# A nanobody against a CheC-like protein

The target is a bacterial CheC-like protein domain-containing protein.

Target sequence: MMKQLDNIQLDALKEVSNIGSGHAATALSELTGQKVTINIPVISIDPLSAVFKKCADSGQKILGIRIDLSGDIVGRTLLFFSQDDALKFCDCLMRRPVGTVKTLSELDRSGLREVSNILTCAYMNALGEMLNFMVVPTTPSLIIGPPEEMMAGFAEQAGGADELAVIIENDFRFQGNDTILQGYFLLLPDDSSLQAMFKAMNIK

Starting nanobody, numbered sequentially along its chain: QLQLVESGGGLVQAGGSLRLSCTASGSTYAAGWFRQGPGKEREFVAYIDDSDGKTYYADSVKGRFTISRDNAKNTLYLQMNSLKSEDTAVYYCAASGRSNPYHQVWGKGTRVTVSS

Modelled complex:
């Protein structure tokens, strides 16, 4: 399925990610009252089995926020970070110096869920506007674990670890902070939704 | 809209103490103190996490400053001991309200001057 992505479809996904990251940066800035920027995102298509190794080695932990999709696109999304970058993200979110906290409080966890909701809505709204689709995200859930466990939980619903996934790499920066915080946005529509998306992209 | 008012600043001799207060118009989340010295950027001083009560301090003030809060009075405190001339700054409190715990607003600031 994903192996059949052509240049028009890839360009459409790049456009969606550029528009979505811009809207997300604006919404995060409004949420926090500080300027948040997201650099031009990098898109890749990777086997699900390789996705989580991008941000963490074996034995390290990943923090992910899962949001399922309904409406014209049925599927799943995951915003994930290395655990170290998630801690630093929360320091920035709460205006603490980077490296301050070593464990996430409930307020930190709730903040990461809200960030994920904003980013997912921004990307899905951009995609929905481009394709004239209605996409409804569900309640976010936070998960923490090594890459192997993260992949195994996702692969059961994706129909196999070899299935290709769309990954958008986001580099976040908060005002007055030189640290770049790298987050990964995974989009995995079901097969019928993926075919509908690609069909609509080719008409455009 | 949440409003914050700092008080307790003034002139103090090196080695002395001051206690700053920040009174909020309502219940607060994610509260901290920042300062801006002459010709310097605003910098972090201290933070208290509402959910677990843990406190965090800039290295320059550890052991000398203590952040605390009185929830009944909607007031955040900064106890500053063993003051140094380098502590001279305008001190700002920052806190968020219940409607948006992630959007901290600033107080107007209170000036602390530490003389030799």
């Amino acid at each position: 399925m994903m192996k059949q992505l052509d240049n028009i479809q890839l360009d459409a996904l790049k456009e969606v990610s550029n528009i979505g990251s811009g809207h997300a940066a604006t919404a995060l800035s409004e949420l926090t009252g500080q300027k948040v920027t997201i650099n031009i995102p990098v898109i890749s298509i990777d086997p699900l089995s390789a996705v989580f190794k991008k941000c963490a080695d074996s034995g390290q932990k990943i923090l992910g926020i899962r949001i399922d999709l309904s409406g014209d696109i049925v599927g799943r999304t995951l915003l994930f970070f290395s655990q170290d970058d998630a801690l630093k993200f929360c320091d920035c979110l709460m205006r603490r110096p980077v490296g301050t906290v070593k464990t996430l409080s409930e307020l930190d966890r709730s903040g990461l869920r809200e960030v994920s909701n904003i980013l997912t809505c921004a990307y899905m709204n951009a995609l929905g506007e481009m394709l004239n689709f209605m996409v409804v995200p569900t309640t976010p859930s936070l998960i923490i674990g090594p890459p192997e466990e993260m992949m195994a939980g996702f692969a059961e619903q994706a129909g196999g670890a070899d299935e290709l996934a769309v990954i958008i790499e986001n580099d976040f920066r908060f005002q007055g902070n030189d640290t770049i915080l790298q987050g990964y946005f995974l989009l995995l529509p079901d097969d019928s939704s993926l075919q509908a998306m690609f069909k609509a992209m080719n008409i455009k | 809209q949440l409003q914050l008012v700092e008080s307790g600043g003034g002139l103090v001799q090196a080695g002395g103490s001051l206690r700053l207060s920040c009174t909020a118009s309502g219940s607060t989340y994610a509260a901290g103190w920042f300062r801006q010295g002459p010709g310097k950027e605003r910098e972090f001083v201290a933070y208290i996490d509402d959910s677990d009560g843990k406190t965090y301090y800039a290295d320059s003030v550890k052991g000398r400053f203590t952040i605390s809060r009185d929830n009944a009075k909607n007031t955040l405190y900064l106890q500053m001991n063993s003051l140094k001339s380098e502590d001279t700054a305008v001190y700002y409190c920052a806190a968020s309200g219940r409607s948006n715990p992630y959007h901290q607003v600033w107080g107007k600031g209170t000036r602390v001057t530490v003389s030799s």

All structures and binding outcomes here are computed predictions, not laboratory measurements.

## Binder positions facing target S105 and L31

Step 1 is S51N/Y56V/Y102K. Per the model, binding moves sharply downward relative to the starting design. In that design, binder S51 hydrogen-bonds to target S105, and binder Y56 rests on target T100 and V101. Binder Y102 lies against target helix residues L31, M94, L107 and G111, with hydrogen bonds to S110 and the G111 backbone. The variant cannot be placed reliably. A lysine charge in this largely nonpolar patch may be costly, but the step does not separate the three mutations.

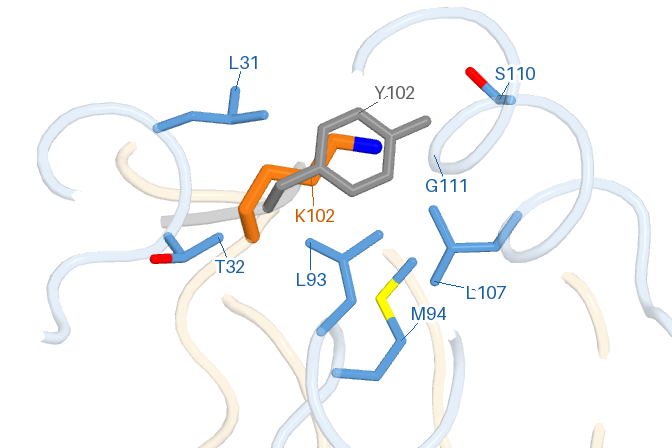
Binder Y102K, with the old side chain gray, the new one orange, and target residues including L31, M94, L107 and S110 blue. Each close-up shows one of several predicted models, with close polar atoms joined by dashes; the description keeps to bonds found in a majority of the models.

Step 2 is D50W, and its predicted association is strongly disfavored relative to the best design so far, still the starting sequence. Binder D50 has no steady partner on the target, and the variant has no dependable pose, so the contacts do not explain the loss.

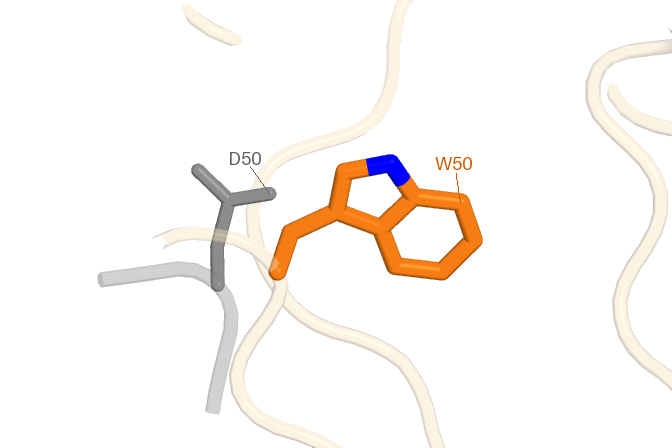
Binder D50W, with no target residue close enough to be drawn.

In step 3, the Y47I/D49Y/S51I variant is predicted to bind far less tightly than the best design so far. Before mutation, binder Y47 lies against target R96, while binder D49 and S51 both hydrogen-bond to target S105. The new arrangement is uncertain. Replacing D49 removes a negative charge near target D108, but any relief appears to be outweighed, perhaps by the loss of small polar groups or of the ring at 47.

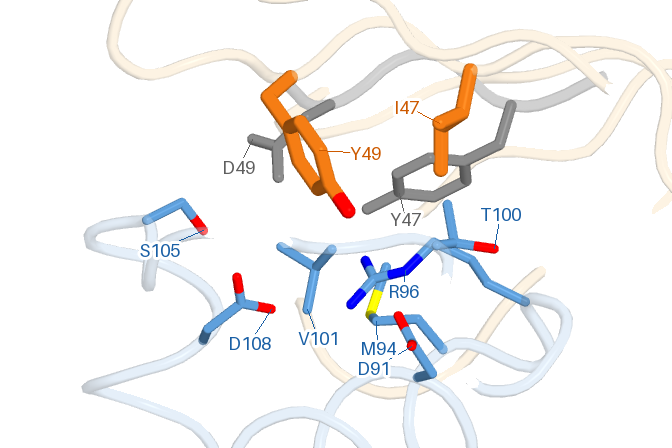
Binder D49Y and Y47I, with target residues including R96, S105 and D108.

Step 4 puts D52Q in place, and the modelled binder falls far short of the best design so far. Binder D52 only grazes target S105, and the glutamine variant has no clear placement. Aspartate's charge or shorter length may support the binder loop, though so faint a contact cannot establish the reason.

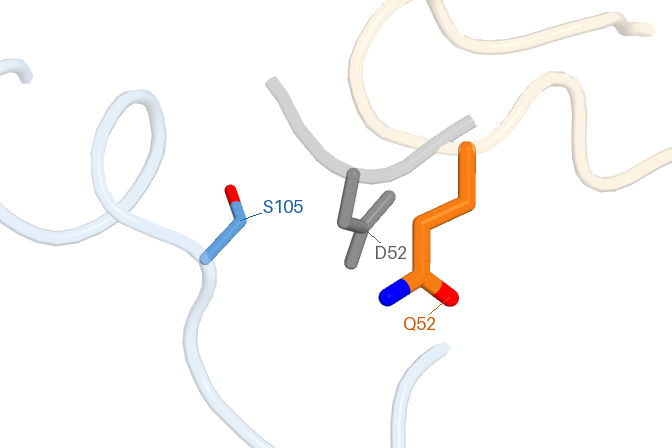
Binder D52Q beside target S105.

Step 5 carries Y29F/Y47T/Y102H, which greatly underperforms the best design so far in predicted binding. Binder Y29 only brushes target L107, whereas Y47 meets target R96 and Y102 fills the patch around target L31. No trustworthy pose emerges for the variant. Histidine is smaller than tyrosine and may cover that patch poorly, but the other mutations could also account for the drop.

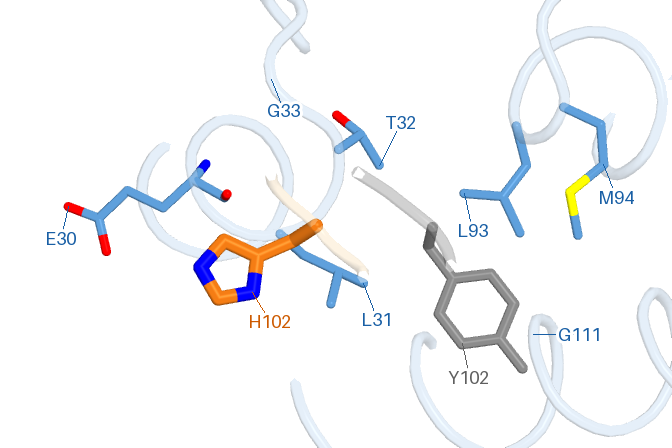
Binder Y102H laid onto the earlier design's pose, near target L31, T32, M94 and G111.

Given H103Q in step 6, the model expects diminished binding compared with the best design so far. Binder H103 sits against target T32 and G33, where a helix gives way to a loop. Glutamine's contacts cannot be assigned with confidence. One inference is that a flat ring covers these small residues better than a flexible amide does.

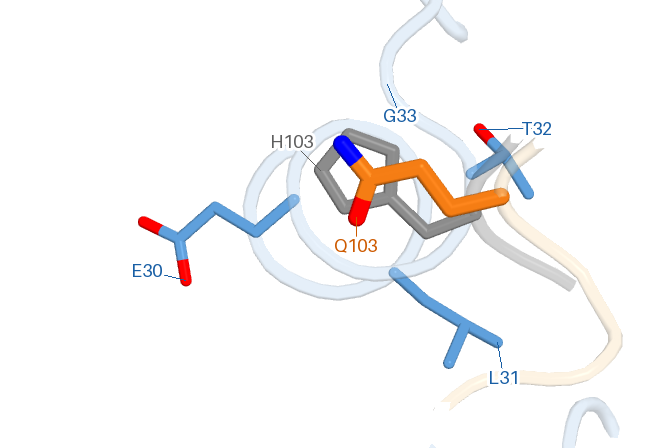
Binder H103Q beside target E30, L31, T32 and G33.

## The target loop from R95 to S105

Step 7 is Y29R/A30T/Y47V, and computed binding moves steeply downward from the best design so far. Binder Y29 and A30 lightly touch target L107, with A30 also reaching target M94. The variant's pose is unresolved. Valine may be too short to replace binder Y47 against target R96, although its effect is mixed with those of the other mutations.

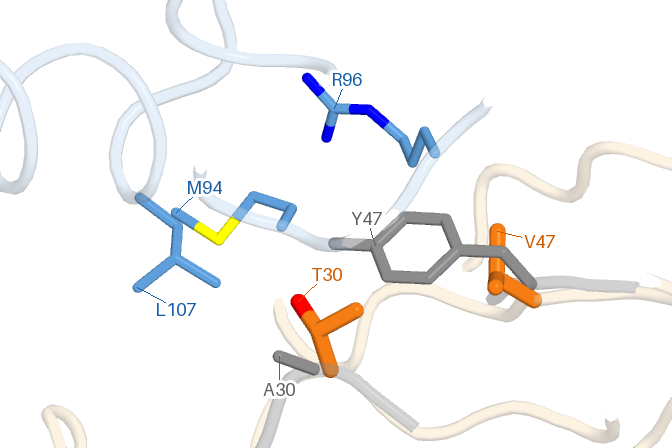
Binder Y47V and A30T laid onto the earlier design's pose, with target M94, R96 and L107.

For the binder carrying S51N alone, step 8, predicted association is heavily disfavored relative to the best design so far. Binder S51 hydrogen-bonds to target S105, and the asparagine variant finds no convincing pose. Asparagine can form hydrogen bonds too, so serine's small size and geometry may be what matters. This mutation suffices for a large loss, which means step 1 says little about Y56V or Y102K.

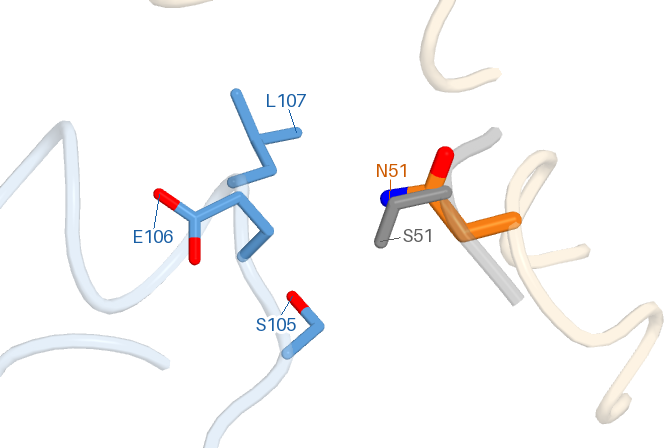
Binder S51N near target S105, E106 and L107.

In step 9, the Y47R variant is expected to bind less tightly than the best design so far. The binder's tyrosine offers an aromatic ring to target R96, a favorable partner for a positively charged group. Arginine would put like charges together, a plausible penalty, though the model cannot place this variant securely.

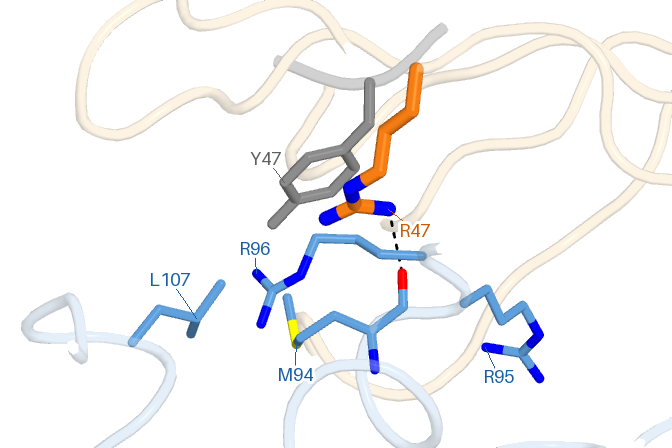
Binder Y47R with target M94, R95, R96 and L107.

With Y47W in place at step 10, the binder is predicted to underperform the best design so far. Tryptophan keeps an aromatic face available for target R96, yet yields no reliable pose. Aromatic character alone seems insufficient, and tyrosine's size or hydroxyl may matter as well. That reading also fits the losses in variants with isoleucine, threonine, valine or arginine here.

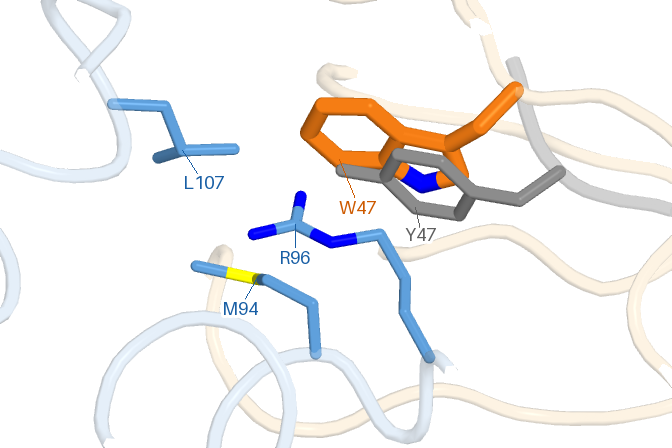
Binder Y47W with target M94, R96 and L107.

## The helical surface around target L31 and G111

Step 11 carries Y102R, which trails the best design so far by a wide margin in modelled binding. It removes the binder ring lying against target L31, M94, L107 and G111, and the resulting contacts are uncertain. This largely nonpolar surface probably offers little compensation for burying a charge.

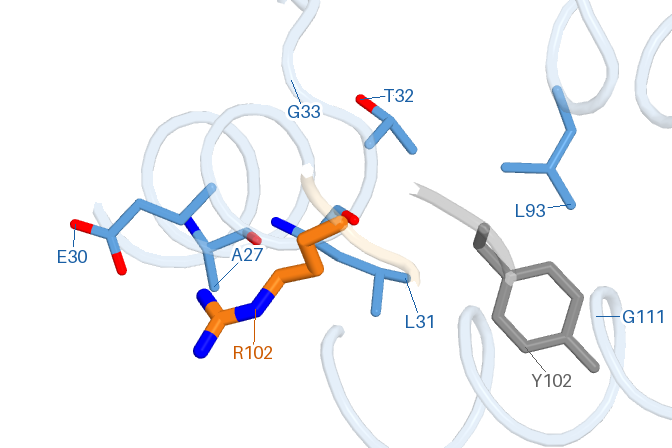
Binder Y102R laid onto the earlier design's pose, near target E30, L31, L93 and G111.

Given Y102I in step 12, the model expects improved binding over the best design so far, and the mutation is carried forward. Binder I102 gives up tyrosine's hydrogen bonds and nestles against target L31, T32, L93, G111 and E114. A nonpolar side chain apparently suits this patch even without a ring.

The pose also shifts. Binder Y29 now lies against target E106 and L107 and hydrogen-bonds to S110. Binder D49 loses its bond to target S105 but escapes the like charge of D108, and binder N100 loses its bond to the backbone of target L31. The gain may reflect this whole rearrangement.

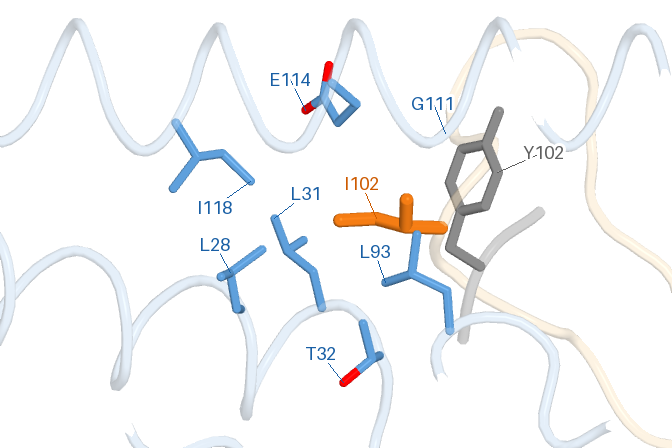
Binder Y102I among target residues including L31, T32, L93, G111 and E114.

Step 13 is R98P/I102Y/H103Y. Per the model, binding moves upward relative to the Y102I design, and this variant becomes the best design so far. The restored binder Y102 contacts target L31, M94, S110, G111 and E114, with a hydrogen bond to S110. Binder H103, which in the Y102I design bonds to the backbone of target L31, gives way to a tyrosine spanning target L31, T32 and G33. Binder position 98 makes no steady contact before or after.

The pose shifts again. Binder Y47 gains contact with target M94, binder D49 regains its bond to target S105 and its proximity to D108, and binder Y29 leaves target E106 and S110. A broader ring at 103 may improve coverage, and proline may stiffen the binder loop, but neither effect is isolated.

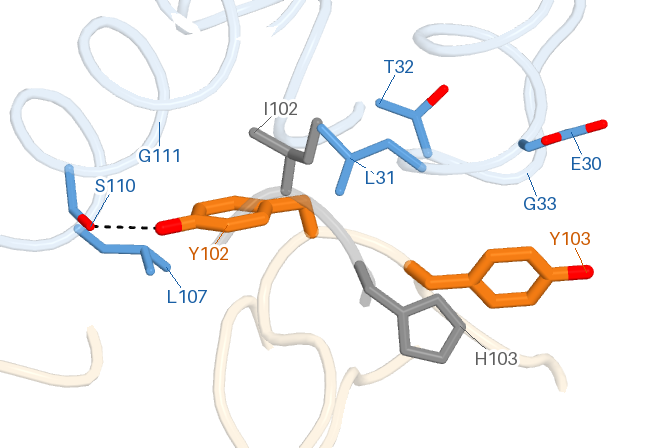
Binder I102Y and H103Y, with target residues including L31, T32, G33 and S110.

For the binder carrying N100R, step 14, computed association is disfavored relative to the best design so far. Binder N100 hydrogen-bonds to the backbone of target L31, while arginine bonds to that of target E30. Binder Y102 meanwhile gains a bond to the backbone of target L107 and loses contact with E114. The short amide may seat the loop better, and it is retained.

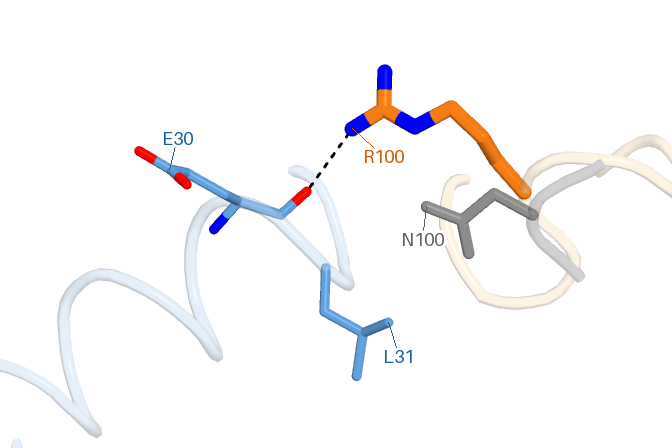
Binder N100R beside target E30 and L31.

## Binder positions facing target M94 and L107

In step 15, the A30Q/D50W/P98R variant is predicted to bind much less tightly than the best design so far. Binder Q30 rests on target M94, which alanine only skims. However, binder D50 touches target L107 in the parent design, and tryptophan finds no steady partner. Binder position 98 still has none. Binder Y47 also loses contact with target M94, and binder Q104 loses its bond to that residue's backbone. D50W is a plausible contributor given step 2, but the other mutations may share the blame.

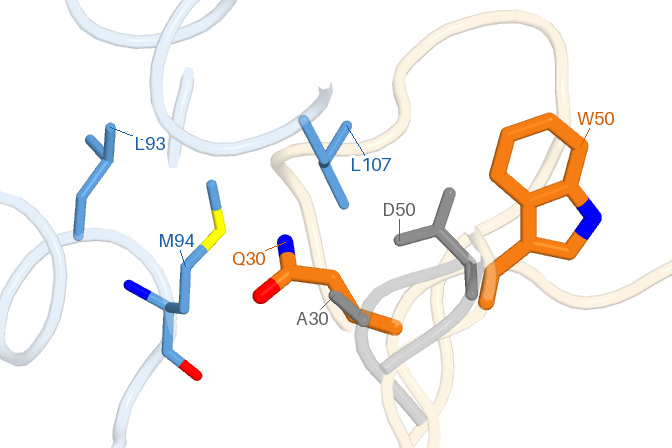
Binder A30Q and D50W with target L93, M94 and L107.

## The interface as a whole

The overall best is the step 13 design, which differs from the start by R98P/H103Y. Its predicted binding is far better than that of the start, and its modelled interface is moderately confident.

Final sequence: QLQLVESGGGLVQAGGSLRLSCTASGSTYAAGWFRQGPGKEREFVAYIDDSDGKTYYADSVKGRFTISRDNAKNTLYLQMNSLKSEDTAVYYCAASGPSNPYYQVWGKGTRVTVSS

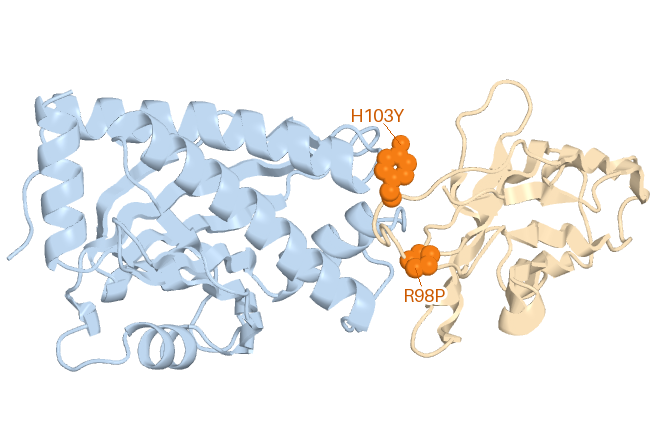
The final complex, with the target pale blue, the binder pale orange and the side chains changed by R98P/H103Y as orange spheres.

On the target's helical surface, the predictions favor an uncharged, largely hydrophobic side chain at binder position 102. Isoleucine beats tyrosine in the starting background, while the overall best uses tyrosine, bonded to target S110. Nearby they favor binder Y103 over target L31, T32 and G33, in combination with binder P98, and a short amide at binder 100 for the backbone of target L31.

Along the target loop, they favor tyrosine at binder 47, which covers target M94 and R96 and hydrogen-bonds to R96. Other binder aromatics line this stretch, though none is tested alone: F34 on target R95, F44 on target R96 and P97, and Y56 on target T100 and V101. Binder Q104 adds hydrogen bonds to target R95 and the M94 backbone. Near target S105, the predictions favor keeping the binder's small polar run of D49, D50, S51 and D52, even with target D108 close by.

The binder substitutions they disfavor are arginine at 47, 100 or 102, tryptophan at 47 or 50, glutamine at 103, and even the modest changes S51N and D52Q.